Designing a nanobody against glycine cleavage system H protein

The target is glycine cleavage system H protein from Desulforamulus ferrireducens.

Target sequence: MEVKMKKYSKEHQWIEVMGNRGRMGITKFASEQLGNIVYLELPTVGDQTTANEPMTIVESVKSSSDVYSPVSGEVVAVNEELGDAPELLNEDPEGKAWIAEILLDNPVELEDLMTEEEYFDFIK

Starting nanobody, numbered sequentially along the chain: QVQLVESGGGLVRTGGSLRLSCAASGSLSGFAEFKWYRQAPGLQREWIATISSRRPPRYASSVEGRFTGSRENEETVYLYLNNLEPEDTAVYYCEVVDLLRGLSYWGQGTQVTVSS

Computed backbone of the complex, before any changes:
């Protein structure tokens, strides 16, 4: 049975994968730690990502933080709505506020990421 | 098509031990992530362990220190249940996710009953 897999990084990103593509964003935990988010630099379609390396920047009223990529691959879509409405990252970070869709270069990298149950235990 | 079979359940006394097995029949990609769950009567299914090909096993806090997971090969994993208590009584289920194929399979479960 084909499944939609959701995985989490230590840097507080999520990725939801179907087949060889995944949408990623920041976790609810990260959004809460950042506070009011005022800016997200949108990635560009065609950008190459590398697992555990910065792919863009998010800014809150408190600070500026790197957003790390959970996987290596190519950005094939971006959520343009976040350019106009970065507050969606506070409102629905793991749904409407997906940041980029990545075509995975190496799906086995998903094994290096945490499951949902592991992540919730990690952030306690 | 892959089929999973759990085995090794049974009746044991408090303080006893069991070894559960989860064996896949059929082809897995070699990058499969096995997970153990349990469901006690009247309760929701609970995740208890994850056994990956490249990472150390991970455990829910409720069983850490008492349960140990291991991997025999690409198609077979074990769960060692030690210091069993009546609260561990449940049907134990295995799931495997084939990460390269994006497919998930479930076993039918094996009953563990811990008597006082």
């Amino acid at each position: 049975m084909e499944v939609k897999m959701k995985k989490y990084s230590k840097e507080h990103q999520w990725i939801e994968v179907m087949g060889n593509r995944g949408r990623m964003g920041i976790t609810k935990f990260a959004s809460e730690q950042l506070g009011n988010i005022v800016y997200l630099e949108l990635p560009t379609v065609g950008d190459q990502t590398t697992a555990n390396e910065p792919m863009t920047i998010v800014e809150s009223v408190k600070s500026s933080s790197d957003v790390y990529s959970p996987v290596s691959g190519e950005v094939v879509a971006v959520n343009e709505e976040l350019g106009d409405a970065p507050e969606l990252l506070n409102e629905d970070p793991e749904g409407k506020a997906w940041i980029a869709e990545i075509l995975l270069d190496n799906p086995v990298e998903l094994e290096d990421l945490m499951t949902e149950e592991e992540y919730f235990d990690f952030i306690k | 098509q892959v089929q999973l079979v759990e085995s090794g359940g049974g009746l044991v006394r408090t303080g006893g031990s069991l070894r559960l097995s989860c064996a896949a029949s059929g082809s897995l990609s070699g990058f499969a992530e096995f997970k153990w769950y349990r469901q006690a009567p009247g309760l929701q299914r609970e995740w208890i362990a994850t056994i990956s090909s490249r990472r150390p096993p991970r455990y829910a806090s409720s069983v850490e220190g008492r349960f140990t997971g291991s991997r025999e090969n690409e198609e077979t994993v074990y769960l060692y249940l030690n210091n069993l208590e009546p609260e561990d009584t449940a049907v134990y289920y295995c799931e495997v996710v084939d990460l390269l194929r994006g497919l998930s399979y479930w076993g039918q479960g094996t009953q563990v009953t811990v008597s006082s």

All structures and binding effects described here are computed predictions; none has been measured.

The nanobody's Ser52, in CDR2, only grazes the target's Glu111. What does Ser52→Asp do?

Result: The design scores below the starting nanobody, which remains the incumbent, the best design so far. No reliable complex emerges, so the new contacts are unknown. A negative charge beside a glutamate is a plausible cause.

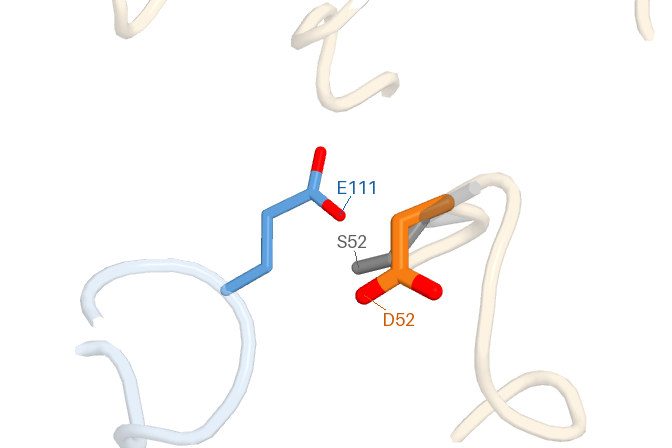
Ser52→Asp near the target's Glu111, with the old side chain in gray, the new one in orange and target residues in blue. Only one of the repeated predictions is pictured each time, with dashes for its possible hydrogen bonds; only those that persist from model to model count as bonds in the text.

Next door, Ser53 hydrogen-bonds to the target's Glu111. How does Ser53→Ile fare?

Result: The mutation is predicted to weaken binding and leaves the nanobody's placement uncertain. Isoleucine has no hydroxyl to offer a carboxylate, which may explain the loss.

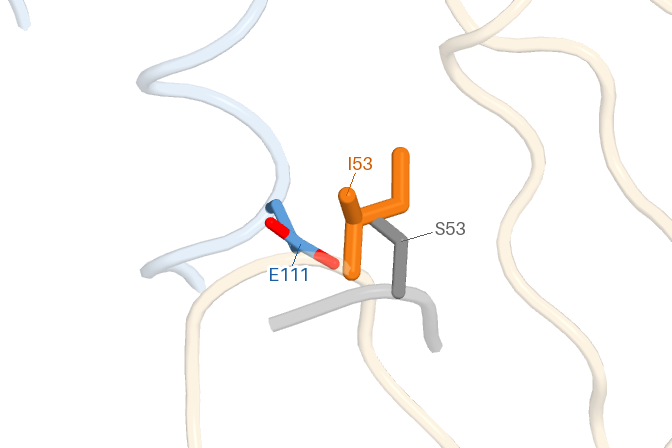
Ser53→Ile beside the target's Glu111.

Phe31 in CDR1 rests against the target's Val108, and Leu100 in CDR3 against its Pro107. What happens with Phe31→Tyr and Leu100→Ser together?

Result: Predicted affinity falls, and the complex cannot be modelled with confidence. Both mutations add polarity at a hydrophobic patch, and serine also removes bulk, but either could be responsible.

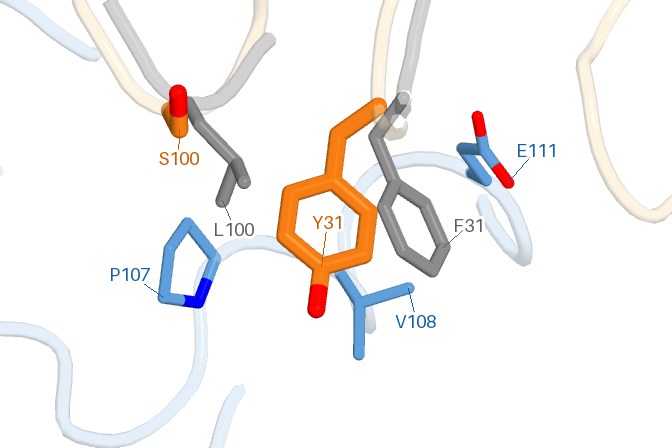
Phe31→Tyr and Leu100→Ser with the target's Pro107, Val108 and Glu111.

Glu33 in CDR1 forms a salt bridge with the target's Lys7, while Val97 in CDR3 touches its Met5. What follows from Glu33→Gly with Val97→Ile?

Result: This design is expected to be a weaker binder and has no dependable binding geometry. Glycine cannot make the salt bridge, a likely cost, although the larger isoleucine may contribute.

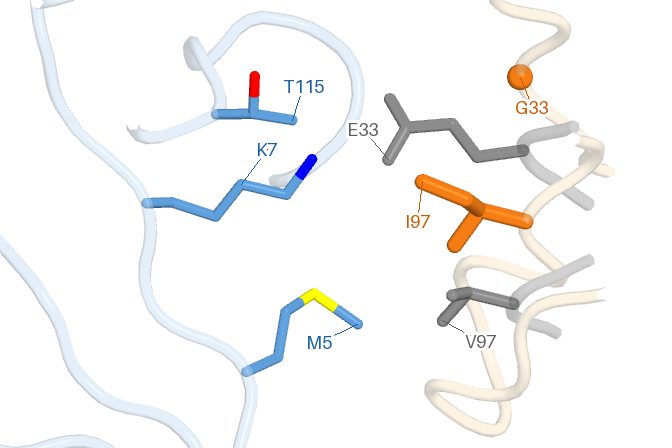
Glu33→Gly and Val97→Ile with the target's Met5, Lys7 and Thr115.

How does the contact between Phe31 and the target's Val108 respond to Phe31→Trp alone?

Result: The design scores below the incumbent, again without a trustworthy pose. Both replacements tried here are larger and more polar than phenylalanine, so the site may prefer a compact, purely hydrophobic ring.

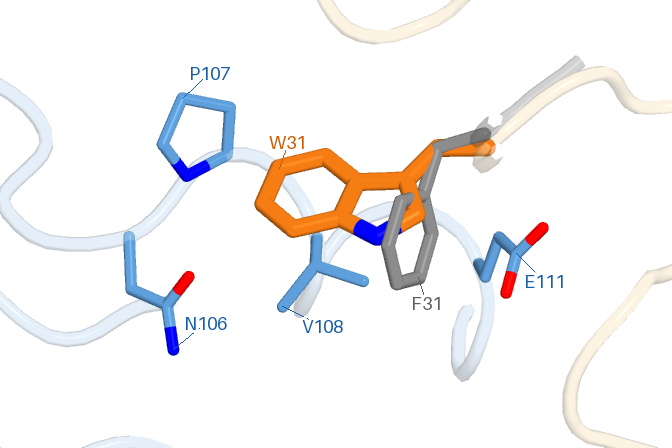
Phe31→Trp near the target's Pro107, Val108 and Glu111.

Gly102 in CDR3 makes a backbone-to-backbone hydrogen bond with the target's Val3. What is the effect of Gly102→Gln?

Result: Predicted affinity rises, and this design becomes the incumbent. The backbone bond survives, while the new side chain lies against the target's Met5 and hydrogen-bonds to the backbone of its Gly19. Glutamine probably helps by adding packing and a polar anchor where there was no side chain.

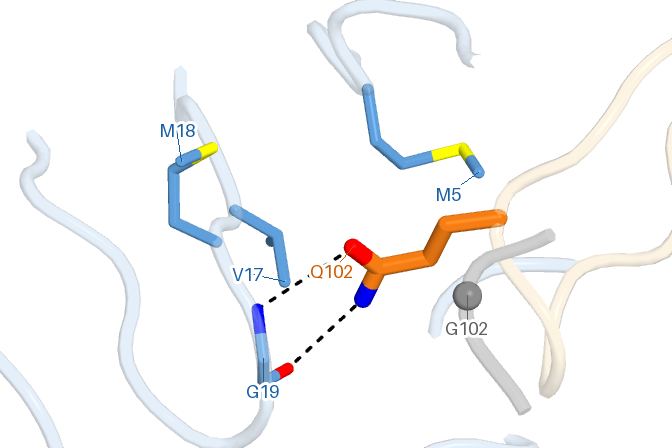
Gly102→Gln among the target's Met5, Val17, Met18 and Gly19.

Arg54 in CDR2 forms salt bridges with the target's Glu111 and Asp112 and hydrogen-bonds to its Val108 backbone; Ser52 just brushes Glu111. What about Ser52→Leu with Arg54→His?

Result: Predicted affinity is essentially unchanged, and the incumbent stays. His54 gives up the salt bridges but hydrogen-bonds to the target's Glu111, against which Leu52 now packs. The nanobody's Ser53 loses its bond to that glutamate, while Arg58 gains one to its backbone. Gains and losses may cancel.

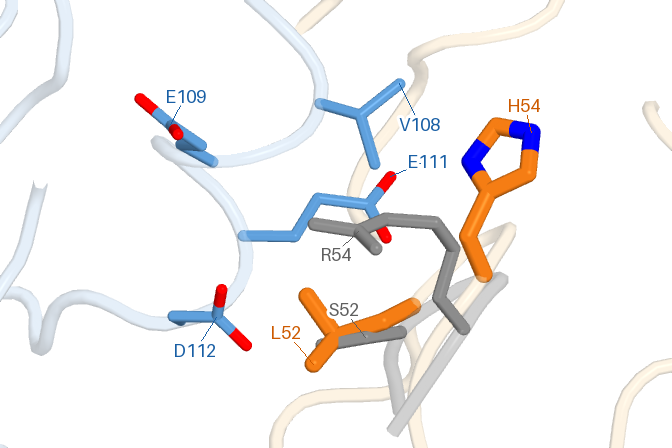
Ser52→Leu and Arg54→His with the target's Val108, Glu111 and Asp112.

Ala32 in CDR1 has only marginal contact with the target's Glu111, and Leu103 in CDR3 lies against its Met1 and Glu2. How do Ala32→Leu and Leu103→Arg perform?

Result: The pair is predicted to strengthen binding, and both mutations are carried forward. Leu32 remains at the margin, and Arg103 packs only on the target's Met1. Arginine may suit the nearby acidic Glu2, but no salt bridge appears, and the contacts do not explain the gain.

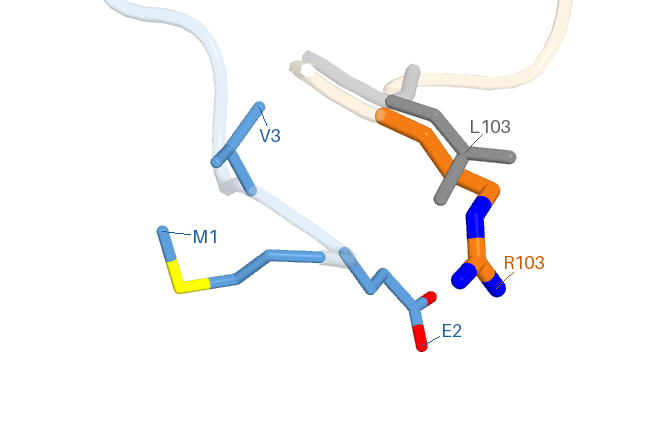
Leu103→Arg beside the target's Met1, Glu2 and Val3.

In this incumbent, Arg54 bonds to the target's Val108 backbone, packs against Val108 and Glu111, and pairs with Asp112. What does Arg54→His do by itself?

Result: The design is expected to be a weaker binder. Histidine hydrogen-bonds to the target's Glu111 but loses the links to Val108 and Asp112. Being shorter and mostly uncharged, it probably cannot match arginine on this acidic helix. Leu52 may have masked that cost earlier, though the incumbent also differed then.

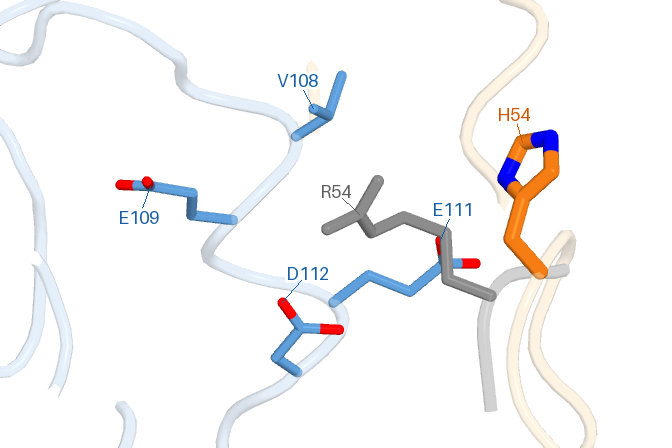
Arg54→His with the target's Val108, Glu111 and Asp112.

Leu99 in CDR3 packs against the target's Met5 and Glu111, and Arg103 against its Met1. What comes of Leu99→Tyr with Arg103→Leu?

Result: Predicted affinity falls sharply. Tyr99 adds contacts with the target's Leu110 and Lys7, including a hydrogen bond to the lysine, and Leu103 touches Met1 and Glu2. Elsewhere, however, the nanobody's Lys35 and Tyr37 lose their salt bridge and hydrogen bond to the target's Glu117. The bulky ring may shift the nanobody, though removing Arg103 could also matter.

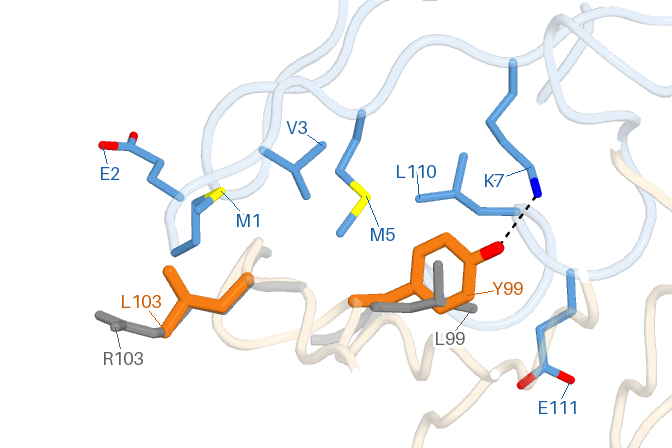
Leu99→Tyr and Arg103→Leu with the target's Met1, Glu2, Met5, Lys7, Leu110 and Glu111.

Arg58 in CDR2 leans on the target's Glu118 without forming a salt bridge. Where does Arg58→Asn lead?

Result: The design scores above the incumbent and replaces it. Asn58 keeps the packing and adds a hydrogen bond to the target's Glu118, suggesting that a short amide fits better here than a long, charged chain. The gain comes even though the nanobody's Glu33 and Arg55 now sit close to like charges, the target's Glu118 and Lys7 respectively.

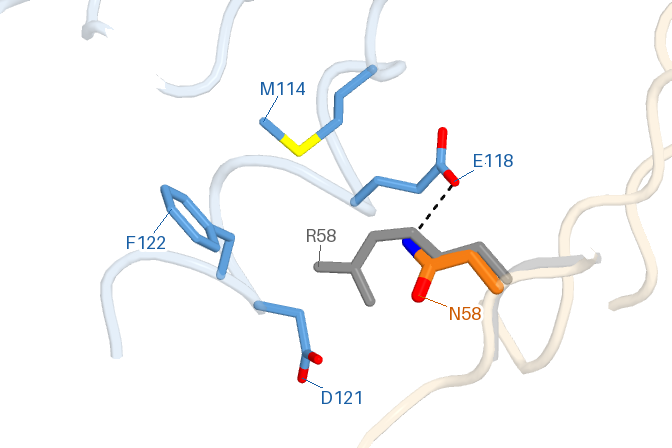
Arg58→Asn near the target's Met114, Glu118 and Asp121.

Glu33 now pairs with the target's Lys7 while also lying near its Glu118. What is the outcome of Glu33→Trp?

Result: The design is expected to be a much weaker binder, and no convincing complex is found. Tryptophan removes the possible repulsion, but it also removes the salt bridge and adds considerable bulk. Together with the glycine design, this suggests that pairing with the target's Lys7 matters.

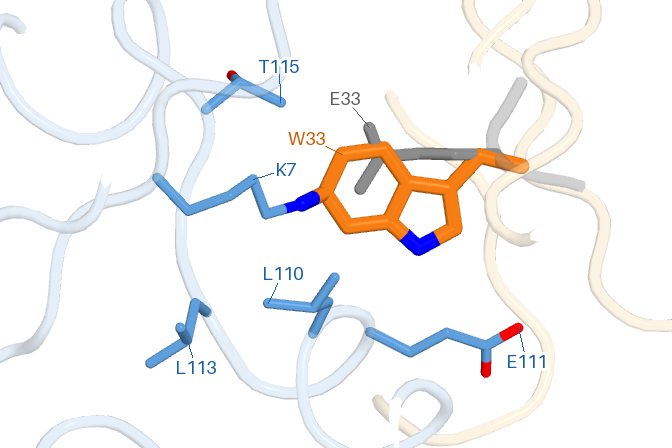
Glu33→Trp near the target's Lys7, Leu110, Glu111 and Thr115.

In CDR2, Ser52 and Tyr59 scarcely reach the target's Glu111 and Asp121, respectively. How do Ser52→Thr and Tyr59→Val fare?

Result: Predicted affinity rises, and both mutations join the incumbent. Neither new residue makes much contact, but the nanobody's Ser53 regains a backbone hydrogen bond to the target's Glu111, and Glu33 no longer crowds the target's Glu118. The effect is probably indirect, perhaps through loop shape, and cannot be assigned to either mutation.

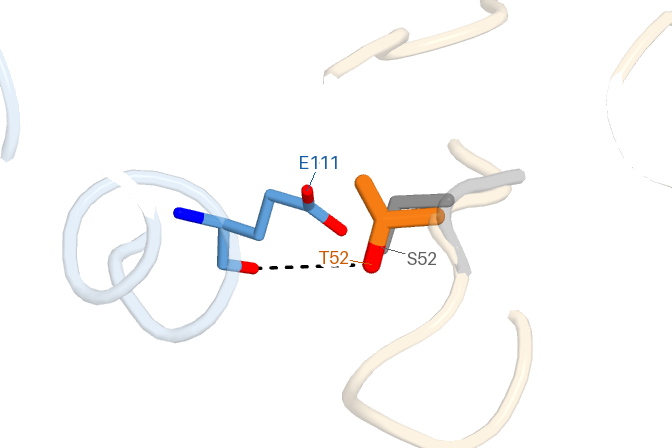
Ser52→Thr beside the target's Glu111.

Thr52 sits at the edge of the target's Glu111, and Arg103 now contacts both its Met1 and Glu2. What do Thr52→Lys and Arg103→Glu bring?

Result: Together they are predicted to weaken binding. Lys52 forms a salt bridge with the target's Glu118 and bonds to the backbone of Glu111 and Leu113, but the nanobody's Arg55 loses those same backbone bonds. Lysine therefore seems to compete for an occupied site. Glu103 also loses contact with the target's Glu2, possibly through repulsion.

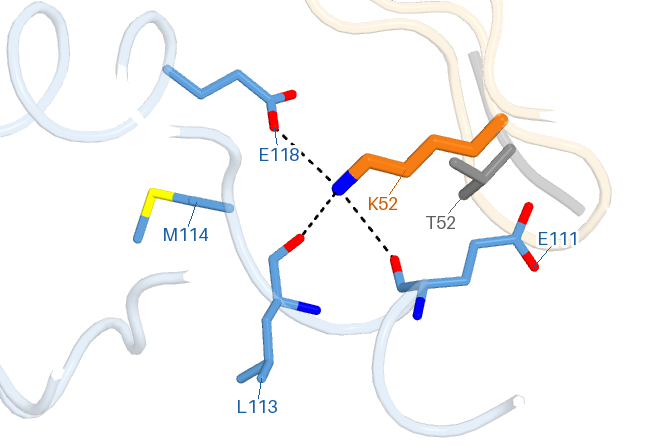
Thr52→Lys with the target's Glu111, Leu113, Met114 and Glu118.

Arg55 in CDR2 bonds to the backbone of the target's Glu111 and Leu113, packs on Asp112 and forms a salt bridge with Glu118, which Thr50 also touches. What happens with Thr50→Ala and Arg55→Asn?

Result: The design scores far below the incumbent. Ala50 still touches the target's Glu118, whereas Asn55 retains only the bond to the Glu111 backbone. Losing arginine's reach and charge is the likelier cause, although neither mutation is tested alone.

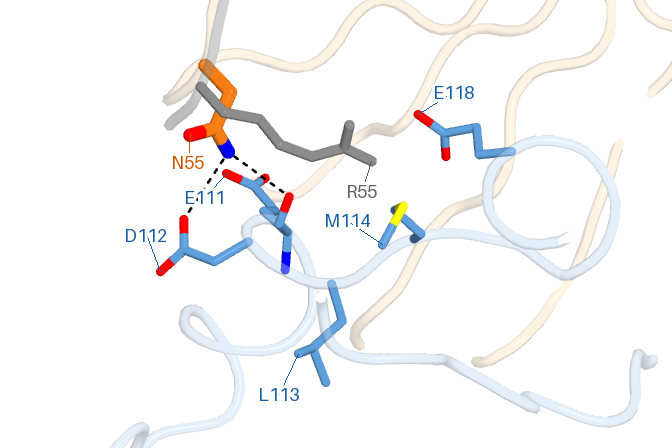
Arg55→Asn with the target's Glu111, Asp112, Leu113 and Glu118.

Leu99 now nestles against the target's Met5, Leu110 and Glu111, and Arg103 against its Met1 and Glu2. What is the effect of Leu99→Met with Arg103→His?

Result: The design scores about level with the incumbent, which is retained. Met99 keeps leucine's partners, and His103 keeps arginine's while adding hydrogen bonds to their backbone. A flexible hydrophobic chain at 99 and a polar hydrogen-bond donor at 103 appear acceptable, at least in combination.

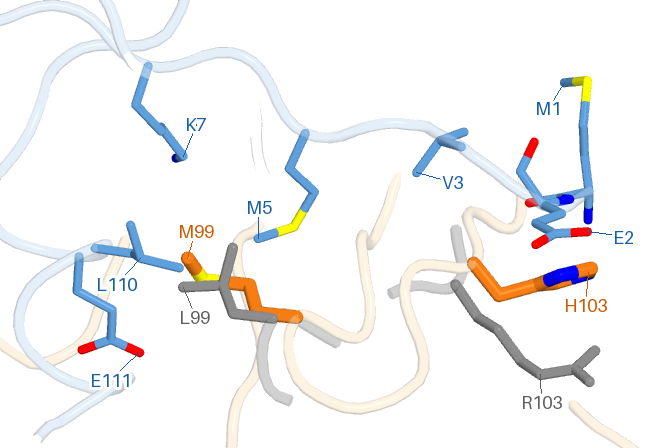
Leu99→Met and Arg103→His with the target's Met1, Glu2, Met5, Leu110 and Glu111.

Arg54 spans the target's Val108, Glu111 and Asp112, and Asn58 hydrogen-bonds to its Glu118. How do Arg54→His and Asn58→Arg perform together?

Result: Predicted affinity drops steeply. His54 loses the salt bridge to the target's Asp112. Arg58 gains one to Glu118 and bonds to the backbone of Glu111 and Leu113, yet the nanobody's Lys35 and Tyr37 lose their bonds to the target's Glu117. Each new residue has already scored below its alternative in a single-mutation comparison, so both probably contribute.

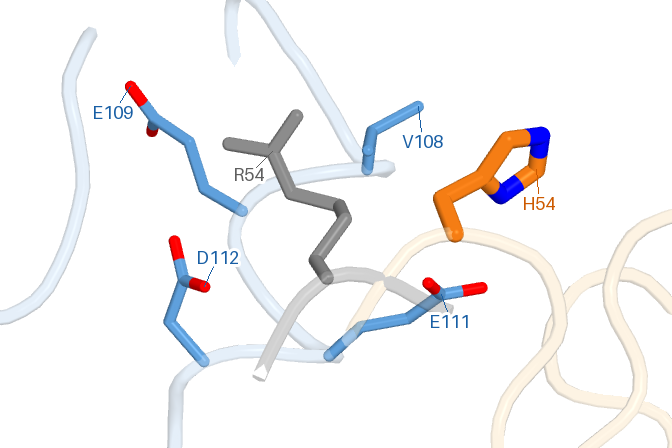
Arg54→His beside the target's Val108, Glu111 and Asp112.

Gln102 contacts the target's Val3, Met5 and Gly19, while Arg54 bonds to its Val108 backbone and Asp112. What follows from Arg54→Asn with Gln102→Leu?

Result: The pair is predicted to weaken binding greatly. Asn54 hydrogen-bonds to the target's Val108 backbone and Glu111 but cannot form the salt bridge. Leu102 keeps the backbone bond to the target's Val3 and packs on Met5, Met18 and Gly19, but loses the hydrogen bond to Gly19. The added packing apparently does not make up for the lost polar links.

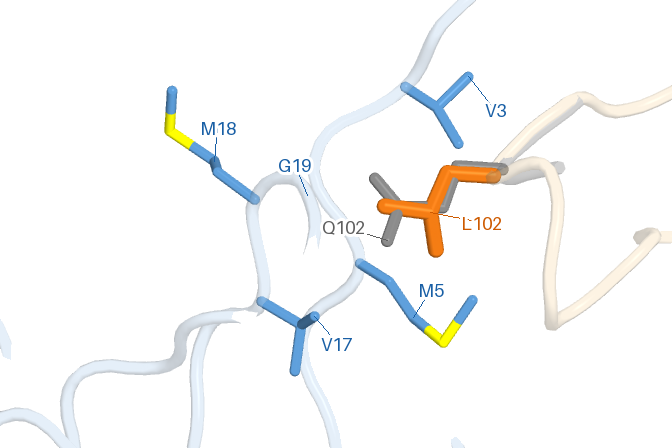
Gln102→Leu among the target's Val3, Met5, Met18 and Gly19.

Glu33 pairs with the target's Lys7, and Leu99 covers its Met5, Leu110 and Glu111. What do Glu33→Asp and Leu99→Glu do?

Result: The design is expected to be a far weaker binder, and its position on the target is unresolved. Aspartate keeps the charge but may be too short to reach the target's Lys7. Glutamate at 99 would put a charge against hydrophobic residues and beside another glutamate. Either change could account for the decline.

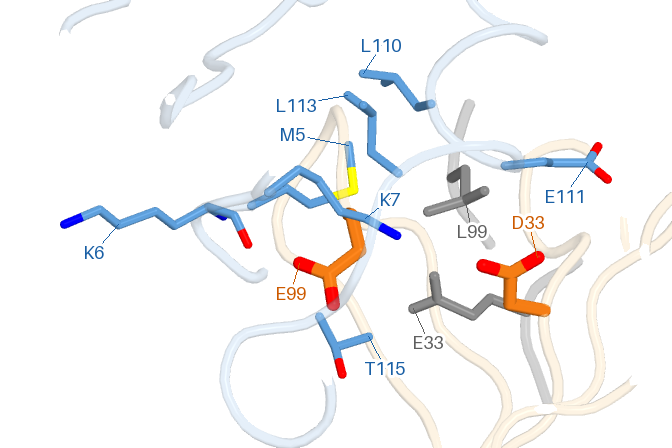
Glu33→Asp and Leu99→Glu, laid onto the earlier design's pose, with the target's Met5, Lys7, Leu110 and Glu111.

The best design overall carries Ala32→Leu, Ser52→Thr, Arg58→Asn, Tyr59→Val, Gly102→Gln and Leu103→Arg. It is expected to be a much stronger binder than the starting nanobody, and its interface is modelled with confidence.

Final sequence: QVQLVESGGGLVRTGGSLRLSCAASGSLSGFLEFKWYRQAPGLQREWIATITSRRPPNVASSVEGRFTGSRENEETVYLYLNNLEPEDTAVYYCEVVDLLRQRSYWGQGTQVTVSS

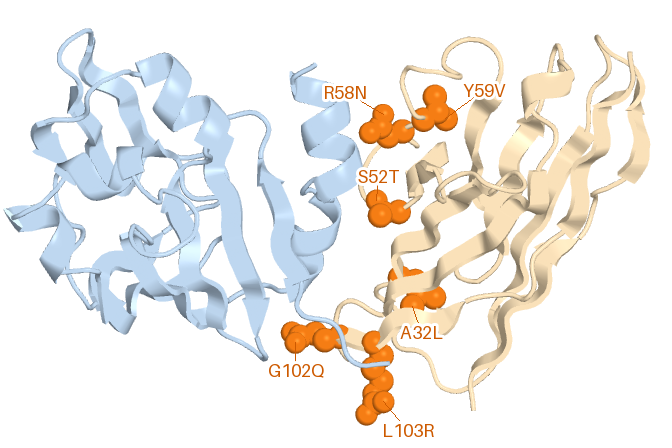
The whole final complex, with the target in pale blue, the nanobody in pale orange and side chains that differ from the start as orange spheres.

The predictions favor a nanobody that meets the target's acidic surface with well-placed positive charges and hydrogen-bond donors. In CDR2, that means arginines at 54 and 55 for the target's Asp112, Glu118 and nearby backbone, serine at 53 for Glu111, and a short amide at 58 for Glu118. The nanobody's Lys35 and Tyr37 hold the target's Glu117, with Trp47 packing alongside and Ser61 bonding to Asp121. The target's Lys7 calls for the opposite charge, supplied by Glu33.

The favored hydrophobic contacts are Phe31 on the target's Val108, Leu100 on Pro107, and leucine or perhaps methionine at 99 on Met5 and Leu110. Near the target's N terminus, the nanobody's residues 102 and 104 pair backbone to backbone with Val3 and Met1. Glutamine at 102 adds a bond to the target's Gly19, and arginine or perhaps histidine suits 103.

The predictions discourage replacing the nanobody's Glu33, shortening Arg54 or Arg55, enlarging Phe31, and putting either charge at 52. More tentatively, since these mutations came in pairs, they disfavor an aromatic ring at 99 and acidic residues at 99 or 103. A new contact is a poor guide on its own, because several lower-scoring designs gain one while losing an established bond elsewhere.